Researcher: A histidine in a loop, next to a patch of helical leucines and isoleucine, marks this site on a bacterial HPr domain-containing protein. The binder is a nanobody, and both chains are numbered sequentially.

The target is: METLNVSKKVMVQNAQGLHARPADLFVKTANRYSSSIEVTKGSETVDGKSILNILTLAAEQGTELEIHAIGDDANEALAALTELFEQGFE

The starting nanobody is: QVQLVESGGGLVQAGGSLRLSCAASGSISDNYIRGWYRQAPGKQRELVAAIDSSGEAKYADSVKGRFTISRDNAKNTVYLQMNSLKPGDTAVYYCNLLLLRGDDLYDYWGQGTQVTVSS

Predicted complex (target, then binder):
Amino acid sequence: METLNVSKKVMVQNAQGLHARPADLFVKTANRYSSSIEVTKGSETVDGKSILNILTLAAEQGTELEIHAIGDDANEALAALTELFEQGFE
Amino acid sequence: QVQLVESGGGLVQAGGSLRLSCAASGSISDNYIRGWYRQAPGKQRELVAAIDSSGEAKYADSVKGRFTISRDNAKNTVYLQMNSLKPGDTAVYYCNLLLLRGDDLYDYWGQGTQVTVSS
Repeated sequence: METLNVSKKVMVQNAQGLHARPADLFVKTANRYSSSIEVTKGSETVDGKSILNILTLAAEQGTELEIHAIGDDANEALAALTELFEQGFE
Repeated sequence: QVQLVESGGGLVQAGGSLRLSCAASGSISDNYIRGWYRQAPGKQRELVAAIDSSGEAKYADSVKGRFTISRDNAKNTVYLQMNSLKPGDTAVYYCNLLLLRGDDLYDYWGQGTQVTVSS
């Protein structure tokens, strides 16, 4: 079994940042995939499948993040999560 | 419908302590996150501490070791114990409740309580 390890930088464009509905949507989307998901802001990396972790990251509008996905469906997970940022969580 | 009421703010000398309370009126499901946020004049609102329904808590780096979030489920109340207060902790503190029900999310905020730390 070959485990994929992919990552991509994204930008928080929505005014709310990763709080409330955007945070919930991110976490629910991440949990649809078997891959592990990590989100990095600066030197801080959190579990992307934990809403408490995502909220604690405190990513505001204008923040650059890196999403790491590791697993068999990592490309699909990364694409879905990237789309959320591109759509402004709308 | 849930209403959140904060109390416990005030003026305190640097090095002092305060305990904030946030009582919730109304029905709270078993899947929630309760948090404390703060906002100083001219600054963005920032997370201070959050606790989930399992009792797991997380803190902003700026308050780790000084602040403790806790809850009393019987009273539907969450607390923020703030020790070793610094002038930089001066802000309006808001409690937050996120209720997570399947695909639905309900986001409630209190009115805020002023904390002023004098040097």

How do they meet?

Modeller: All structures here are models, so every effect on binding is a prediction. The binder's framework Tyr37 hydrogen-bonds to the target's His19. CDR1 and CDR2 meet the target's hydrophobic patch of Ile51, Leu52 and Leu55, while CDR3 reaches across its Ala20, Asp24 and Lys28.

Researcher: What does D104N do in CDR3?

Modeller: The modelled interface is essentially unchanged. Asp104 only grazes the target's Lys28, and asparagine makes no lasting contact, so that charge seems dispensable. The starting design stays.

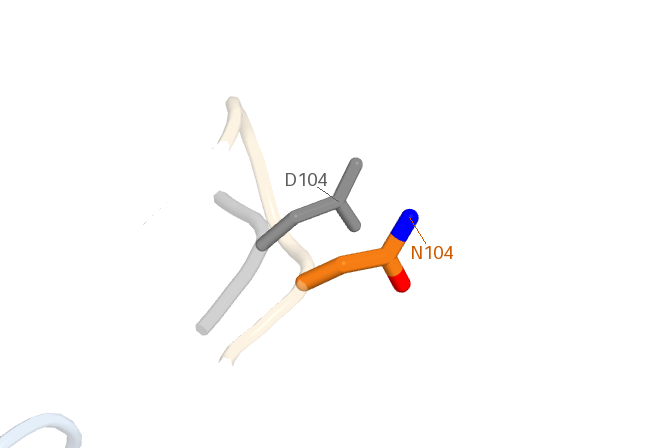
D104N, with no target residue near enough to draw; close-ups show old side chains in gray, new ones in orange and target residues in blue. In every panel, a dashed line is a polar contact in that particular model; only those that persist from model to model count as bonds in the text.

Researcher: And E56Y in CDR2?

Modeller: It is expected to hurt, and is dropped. Glutamate and tyrosine both rest against the target's Leu52, so the contacts don't explain why.

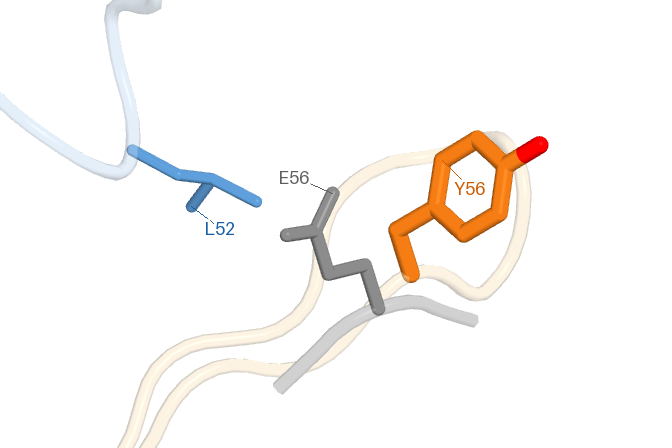
E56Y beside the target's Leu52.

Researcher: What about D104F with D107S, both in CDR3?

Modeller: The modelled interface deteriorates. Phe104 stays at the fringe of the target's Lys28, while Ser107 loses the aspartate's contact with the target's Ala20. That loss may be the cause, though the pair isn't separated. Neither is kept.

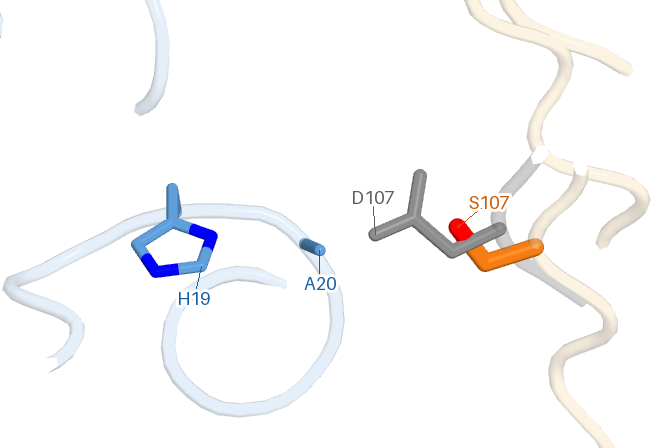
D107S with the target's His19 and Ala20.

Researcher: How does E56L fare with G102Y in CDR3?

Modeller: It is expected to make little difference, so the start stands. Leu56 still touches the target's Leu52. Position 102 keeps its hydrogen bond to the target's Lys28, which uses the backbone and so needs no particular side chain.

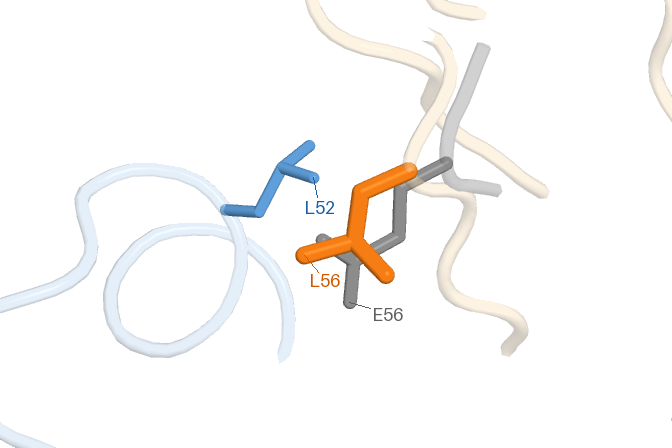
E56L next to the target's Leu52.

Researcher: Suppose we take D104W and D107W.

Modeller: That mutant is expected to be a much weaker binder, and is discarded. It has no reliable placement on the target. Two bulky rings replacing small acids may crowd CDR3, particularly near the target's Ala20.

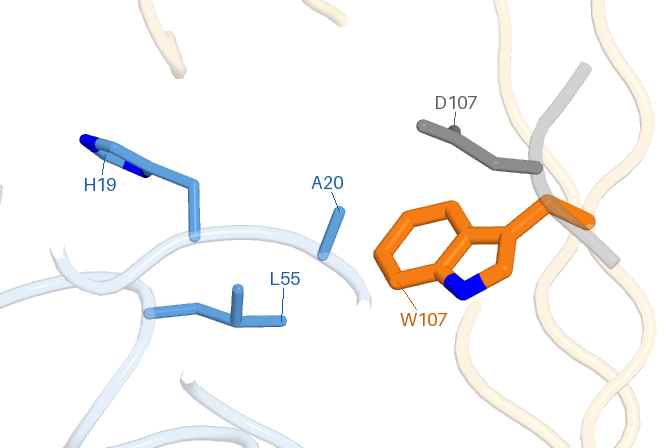
D107W with the target's His19, Ala20 and Leu55.

Researcher: What happens with I33T in CDR1 plus D107P?

Modeller: The modelled interface deteriorates sharply, leaving no trustworthy pose, and both are rejected. Ile33 touches the target's Ile51, Leu52 and Leu55, which a smaller, polar threonine probably covers poorly. Proline also removes a charge and constrains CDR3, so either could be responsible.

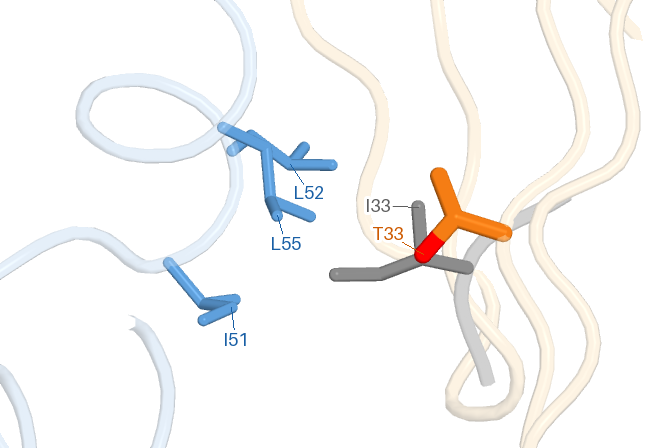
I33T facing the target's Ile51, Leu52 and Leu55.

Researcher: And L105V in CDR3?

Modeller: It is expected to help, and gives the best design so far. Leucine touches the target's Ala20 and Asp24; valine keeps both and adds Arg21. The shorter, branched side chain may sit more snugly against this helix.

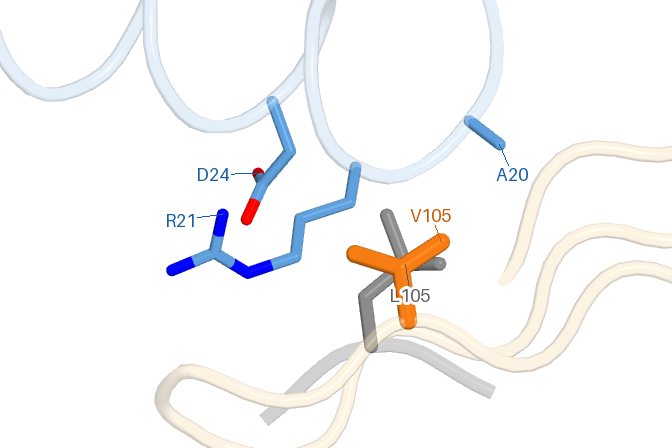
L105V with the target's Ala20, Arg21 and Asp24.

Researcher: On that background, what do E56W and D107F do?

Modeller: They are expected to hurt badly, and are left out. Trp56 touches the target's Leu52 and now Asn53, but Phe107 loses the Ala20 contact and a hydrogen bond that Asp107 makes to His19 in the Val105 design. The binder shifts, gaining contacts through its Asn31 and Asp52, while its Tyr37 lets go of the target's His19 and its Ile33 leaves Leu55. The new contacts apparently cannot replace those anchors.

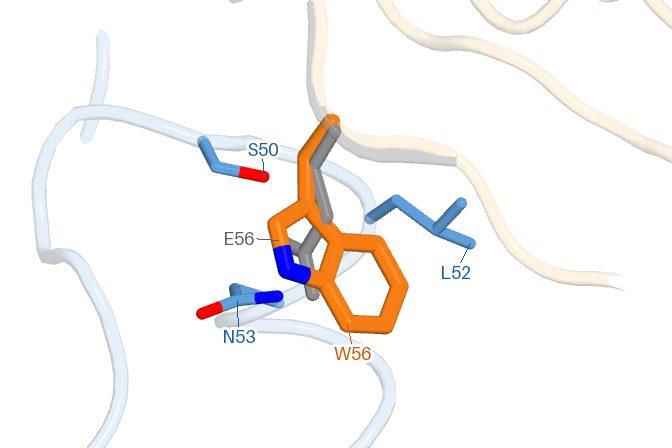
E56W with the target's Ser50, Leu52 and Asn53, the old binder laid onto the new pose.

Researcher: What about A50P in CDR2 with G102I?

Modeller: The modelled interface holds level, so neither is carried forward. Proline meets the target's Leu52 more fully than alanine does. Ile102 retains the backbone bond to the target's Lys28, and the binder's Arg101 adds another, without evident benefit.

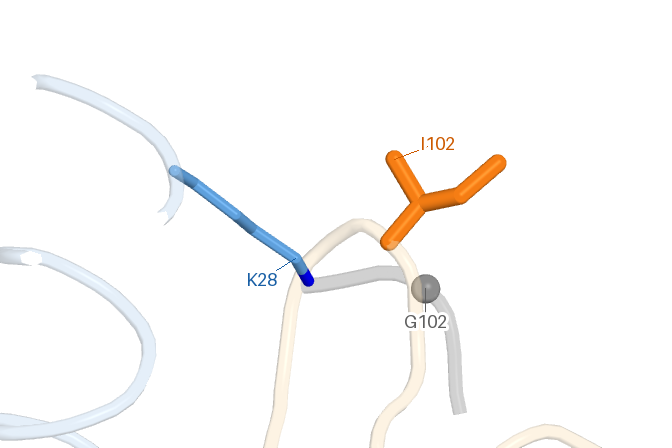
G102I near the target's Lys28.

Researcher: How about D30E in CDR1 and K58N in CDR2?

Modeller: The modelled interface improves, making this the best design so far. Neither acid at position 30 has a persistent target contact. Lys58 lies against the target's Leu52, whereas Asn58 hydrogen-bonds to its Thr56. A short amide pairing with a hydroxyl is a plausible explanation, although the two mutations aren't tested apart.

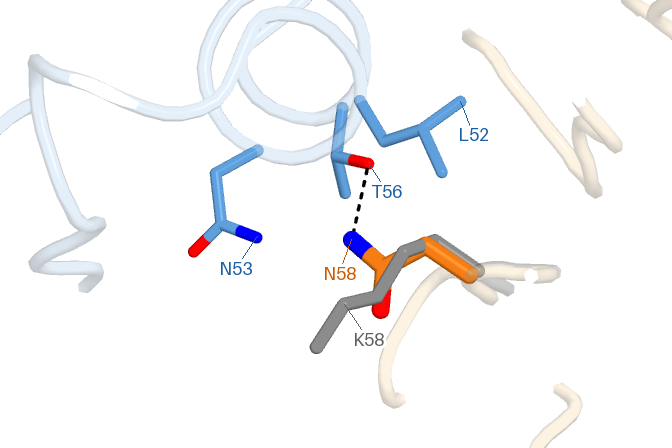
K58N with the target's Leu52, Asn53 and Thr56.

Researcher: What comes of L98V with D107S in CDR3?

Modeller: A much weaker binder is expected, and we keep neither. Leu98 spans the target's His19, Ala20 and Leu55, but the shorter valine only brushes His19. Ser107 still hydrogen-bonds to that histidine, yet loses Ala20. Both mutations shorten side chains over the same spot, probably leaving it underfilled.

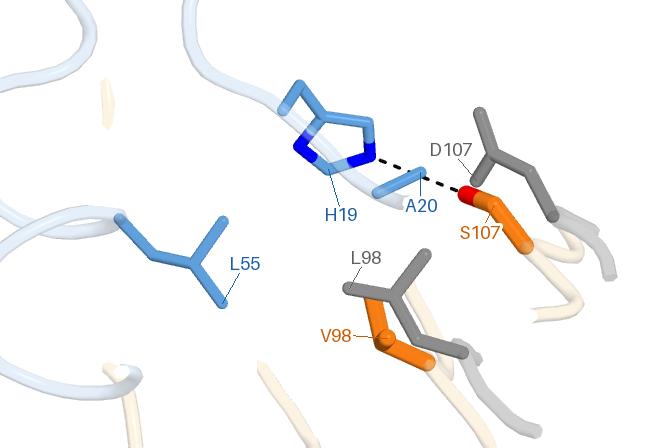
L98V and D107S with the target's His19, Ala20 and Leu55.

Researcher: And D52M in CDR2 with L100F in CDR3?

Modeller: This mutant is expected to be a stronger binder, and becomes the best design so far. Asp52 puts a charge against the target's Leu52; methionine offers a flexible nonpolar chain that also reaches Ile51. Phe100 rests on the target's Asp24, which leucine hardly reaches, and the binder's Ile33 regains contact with Leu52. Better hydrophobic coverage may explain the gain, but the credit can't be divided.

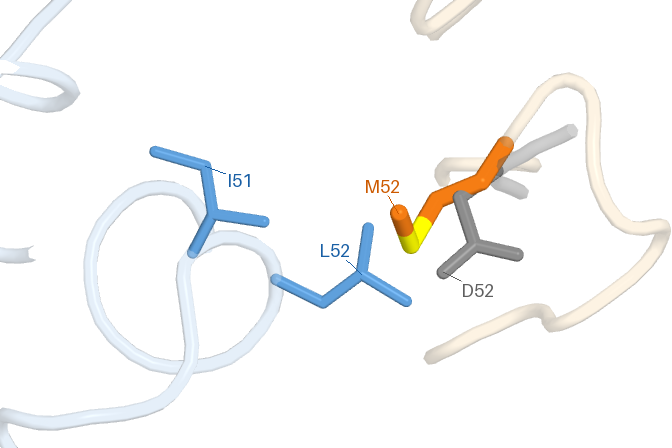
D52M against the target's Ile51 and Leu52.

Researcher: What do A57I in CDR2 and L98I do to that design?

Modeller: They are expected neither to help nor to hurt, and aren't adopted. Position 57 remains marginal to the target's Leu52, and Ile98 preserves the contacts with its His19, Ala20 and Leu55. The binder's Gly102 loses its bond to Lys28 at no apparent cost.

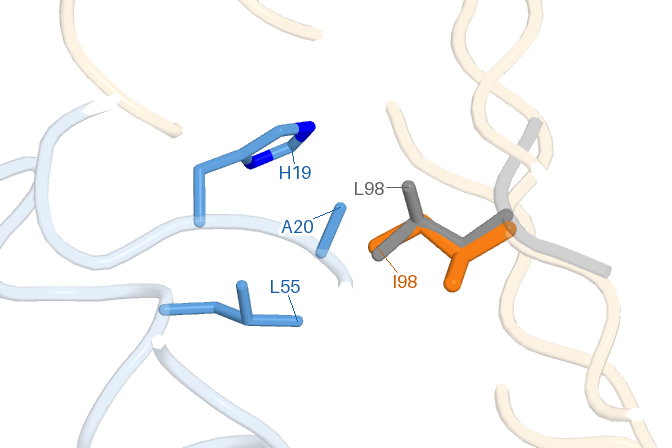
L98I with the target's His19, Ala20 and Leu55.

Researcher: What about M52S with N58Y?

Modeller: The modelled interface deteriorates, so Met52 and Asn58 stay. Serine gives up methionine's contacts with the target's Ile51 and Leu52. Tyrosine touches the target's Leu52 and Thr56 but lacks asparagine's hydrogen bond. Either loss could matter.

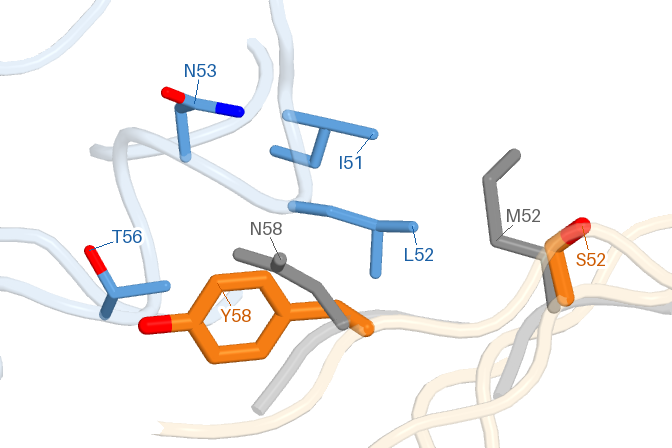
N58Y and M52S with the target's Ile51, Leu52, Asn53 and Thr56.

Researcher: And A57I alone?

Modeller: Binding is expected to stay about the same, and Ala57 remains. Isoleucine merely skims the target's Leu52, as alanine does, so its extra bulk seems unused. A new hydrogen bond from the binder's Gln44 to the target's Lys41 brings no clear gain.

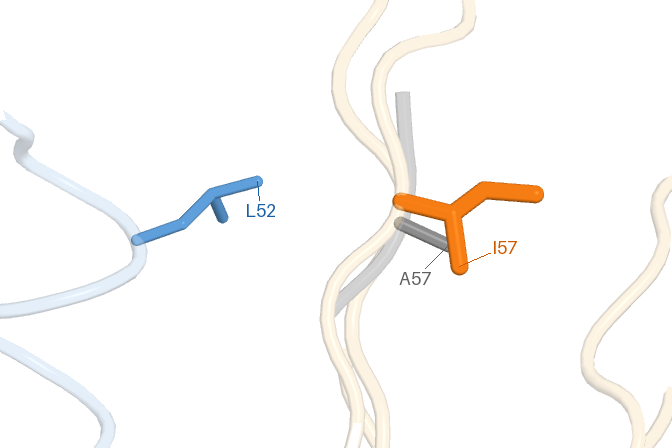
A57I near the target's Leu52.

Researcher: How does N58R do with N96G, at the base of CDR3?

Modeller: The pair is expected to hurt severely, and is set aside. Arg58 keeps the target's Leu52 and the bond to Thr56, and adds Asn53. Gly96 loses only a slight contact with the target's His19, but the binder's Asp107 also detaches from His19 and Ala20. Glycine may loosen the loop, although arginine can't be cleared.

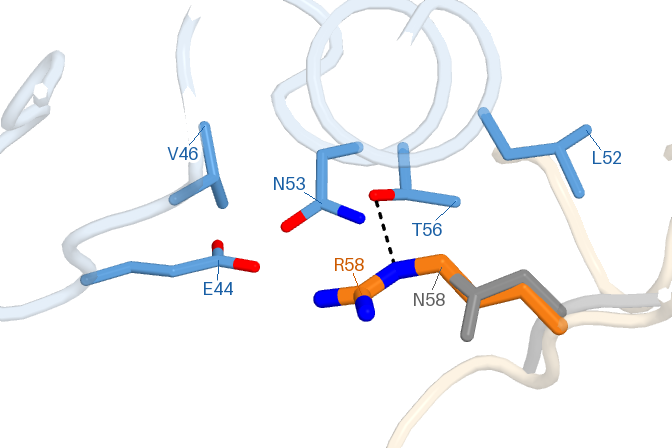
N58R with the target's Leu52, Asn53 and Thr56, plus Glu44 and Val46.

Researcher: What does L98I do by itself?

Modeller: The modelled interface is no better or worse, so Leu98 stays. Isoleucine, equal in size and also nonpolar, covers the target's His19, Ala20 and Leu55. The binder's Asn96 gains a bond to His19, while its Ile33 and Gly102 release the target's Leu52 and Lys28, respectively.

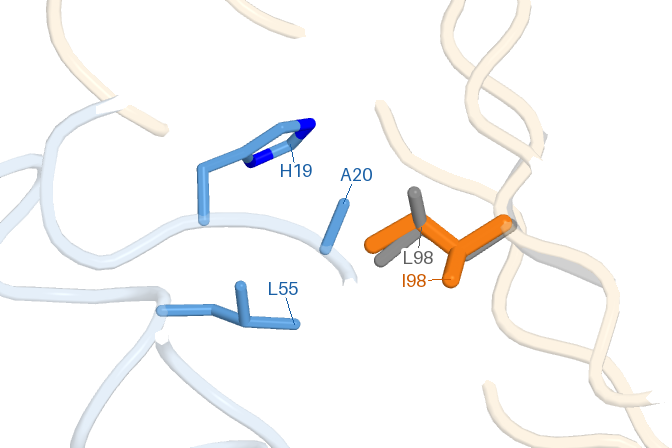
L98I alone, beside the target's His19, Ala20 and Leu55.

Researcher: And L98N?

Modeller: Expect a weaker binder, so it isn't kept. Asparagine retains the target's Ala20 but loses His19 and Leu55. Taken with the valine and isoleucine mutants, this suggests the position needs both leucine's bulk and its nonpolar character.

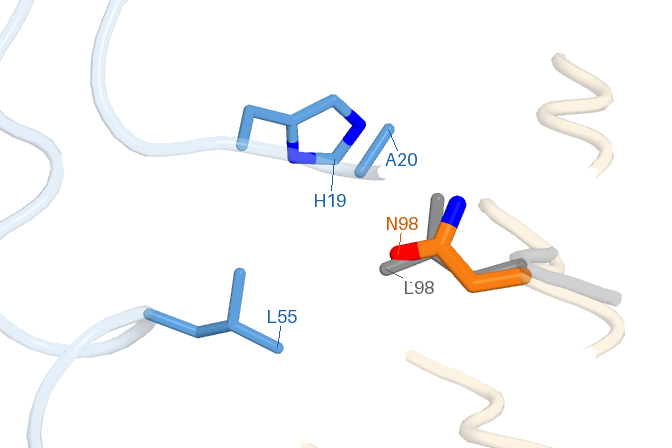
L98N with the target's His19, Ala20 and Leu55.

Researcher: What about A57G with F100G?

Modeller: The modelled interface deteriorates drastically, with no dependable pose, and both are dropped. Glycine removes the ring lying on the target's Asp24, whereas Ala57 has little contact to lose. That points to position 100, though two glycines could also make both loops too flexible.

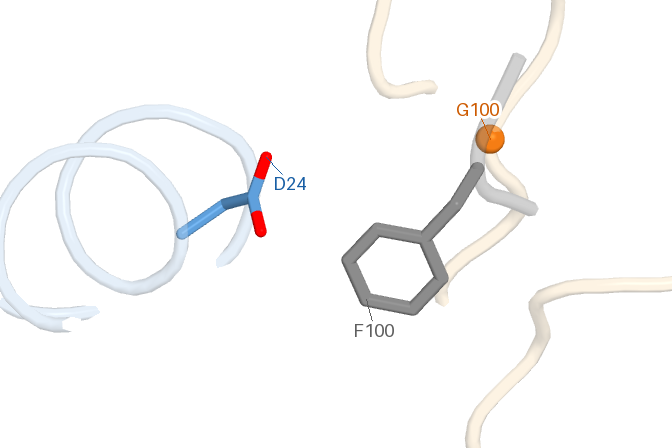
F100G near the target's Asp24, with the mutant laid onto the earlier design's pose.

Researcher: Which design is best overall?

Modeller: The one carrying L105V, D30E, K58N, D52M and L100F. It is expected to be a much stronger binder than the start, and its interface is predicted with confidence.

Its sequence is: QVQLVESGGGLVQAGGSLRLSCAASGSISENYIRGWYRQAPGKQRELVAAIMSSGEANYADSVKGRFTISRDNAKNTVYLQMNSLKPGDTAVYYCNLLLFRGDDVYDYWGQGTQVTVSS

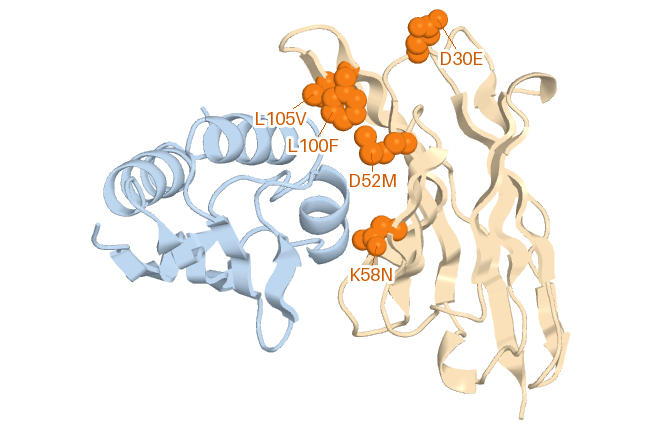
The final complex, with the target pale blue, the binder pale orange and side chains that differ from the start as orange spheres.

Researcher: So what does this target want from a binder?

Modeller: The predictions favor nonpolar cover for the target's Ile51, Leu52 and Leu55, supplied by the binder's Ile33, Leu47 and Met52, with Asn58 hydrogen-bonding to the target's Thr56 at the edge. Around the target's His19 and Ala20, they favor leucine or isoleucine at binder position 98, Tyr37 and Asp107 as hydrogen-bond partners, and Trp109 against the histidine. Along the helix bearing the target's Asp24, they favor a compact Val105 and a bulky Phe100. Support for Met52, Asn58 and Phe100 comes only from paired mutations.

Binder positions 57 and 102 appear tolerant, and 104 accepts asparagine. The predictions argue against aromatic rings at 56, a polar or shorter side chain at 98, and probably glycine at 96 or 100. Asp107 looks worth keeping, since every mutant replacing it is expected to be a weaker binder, though each also carries a second mutation.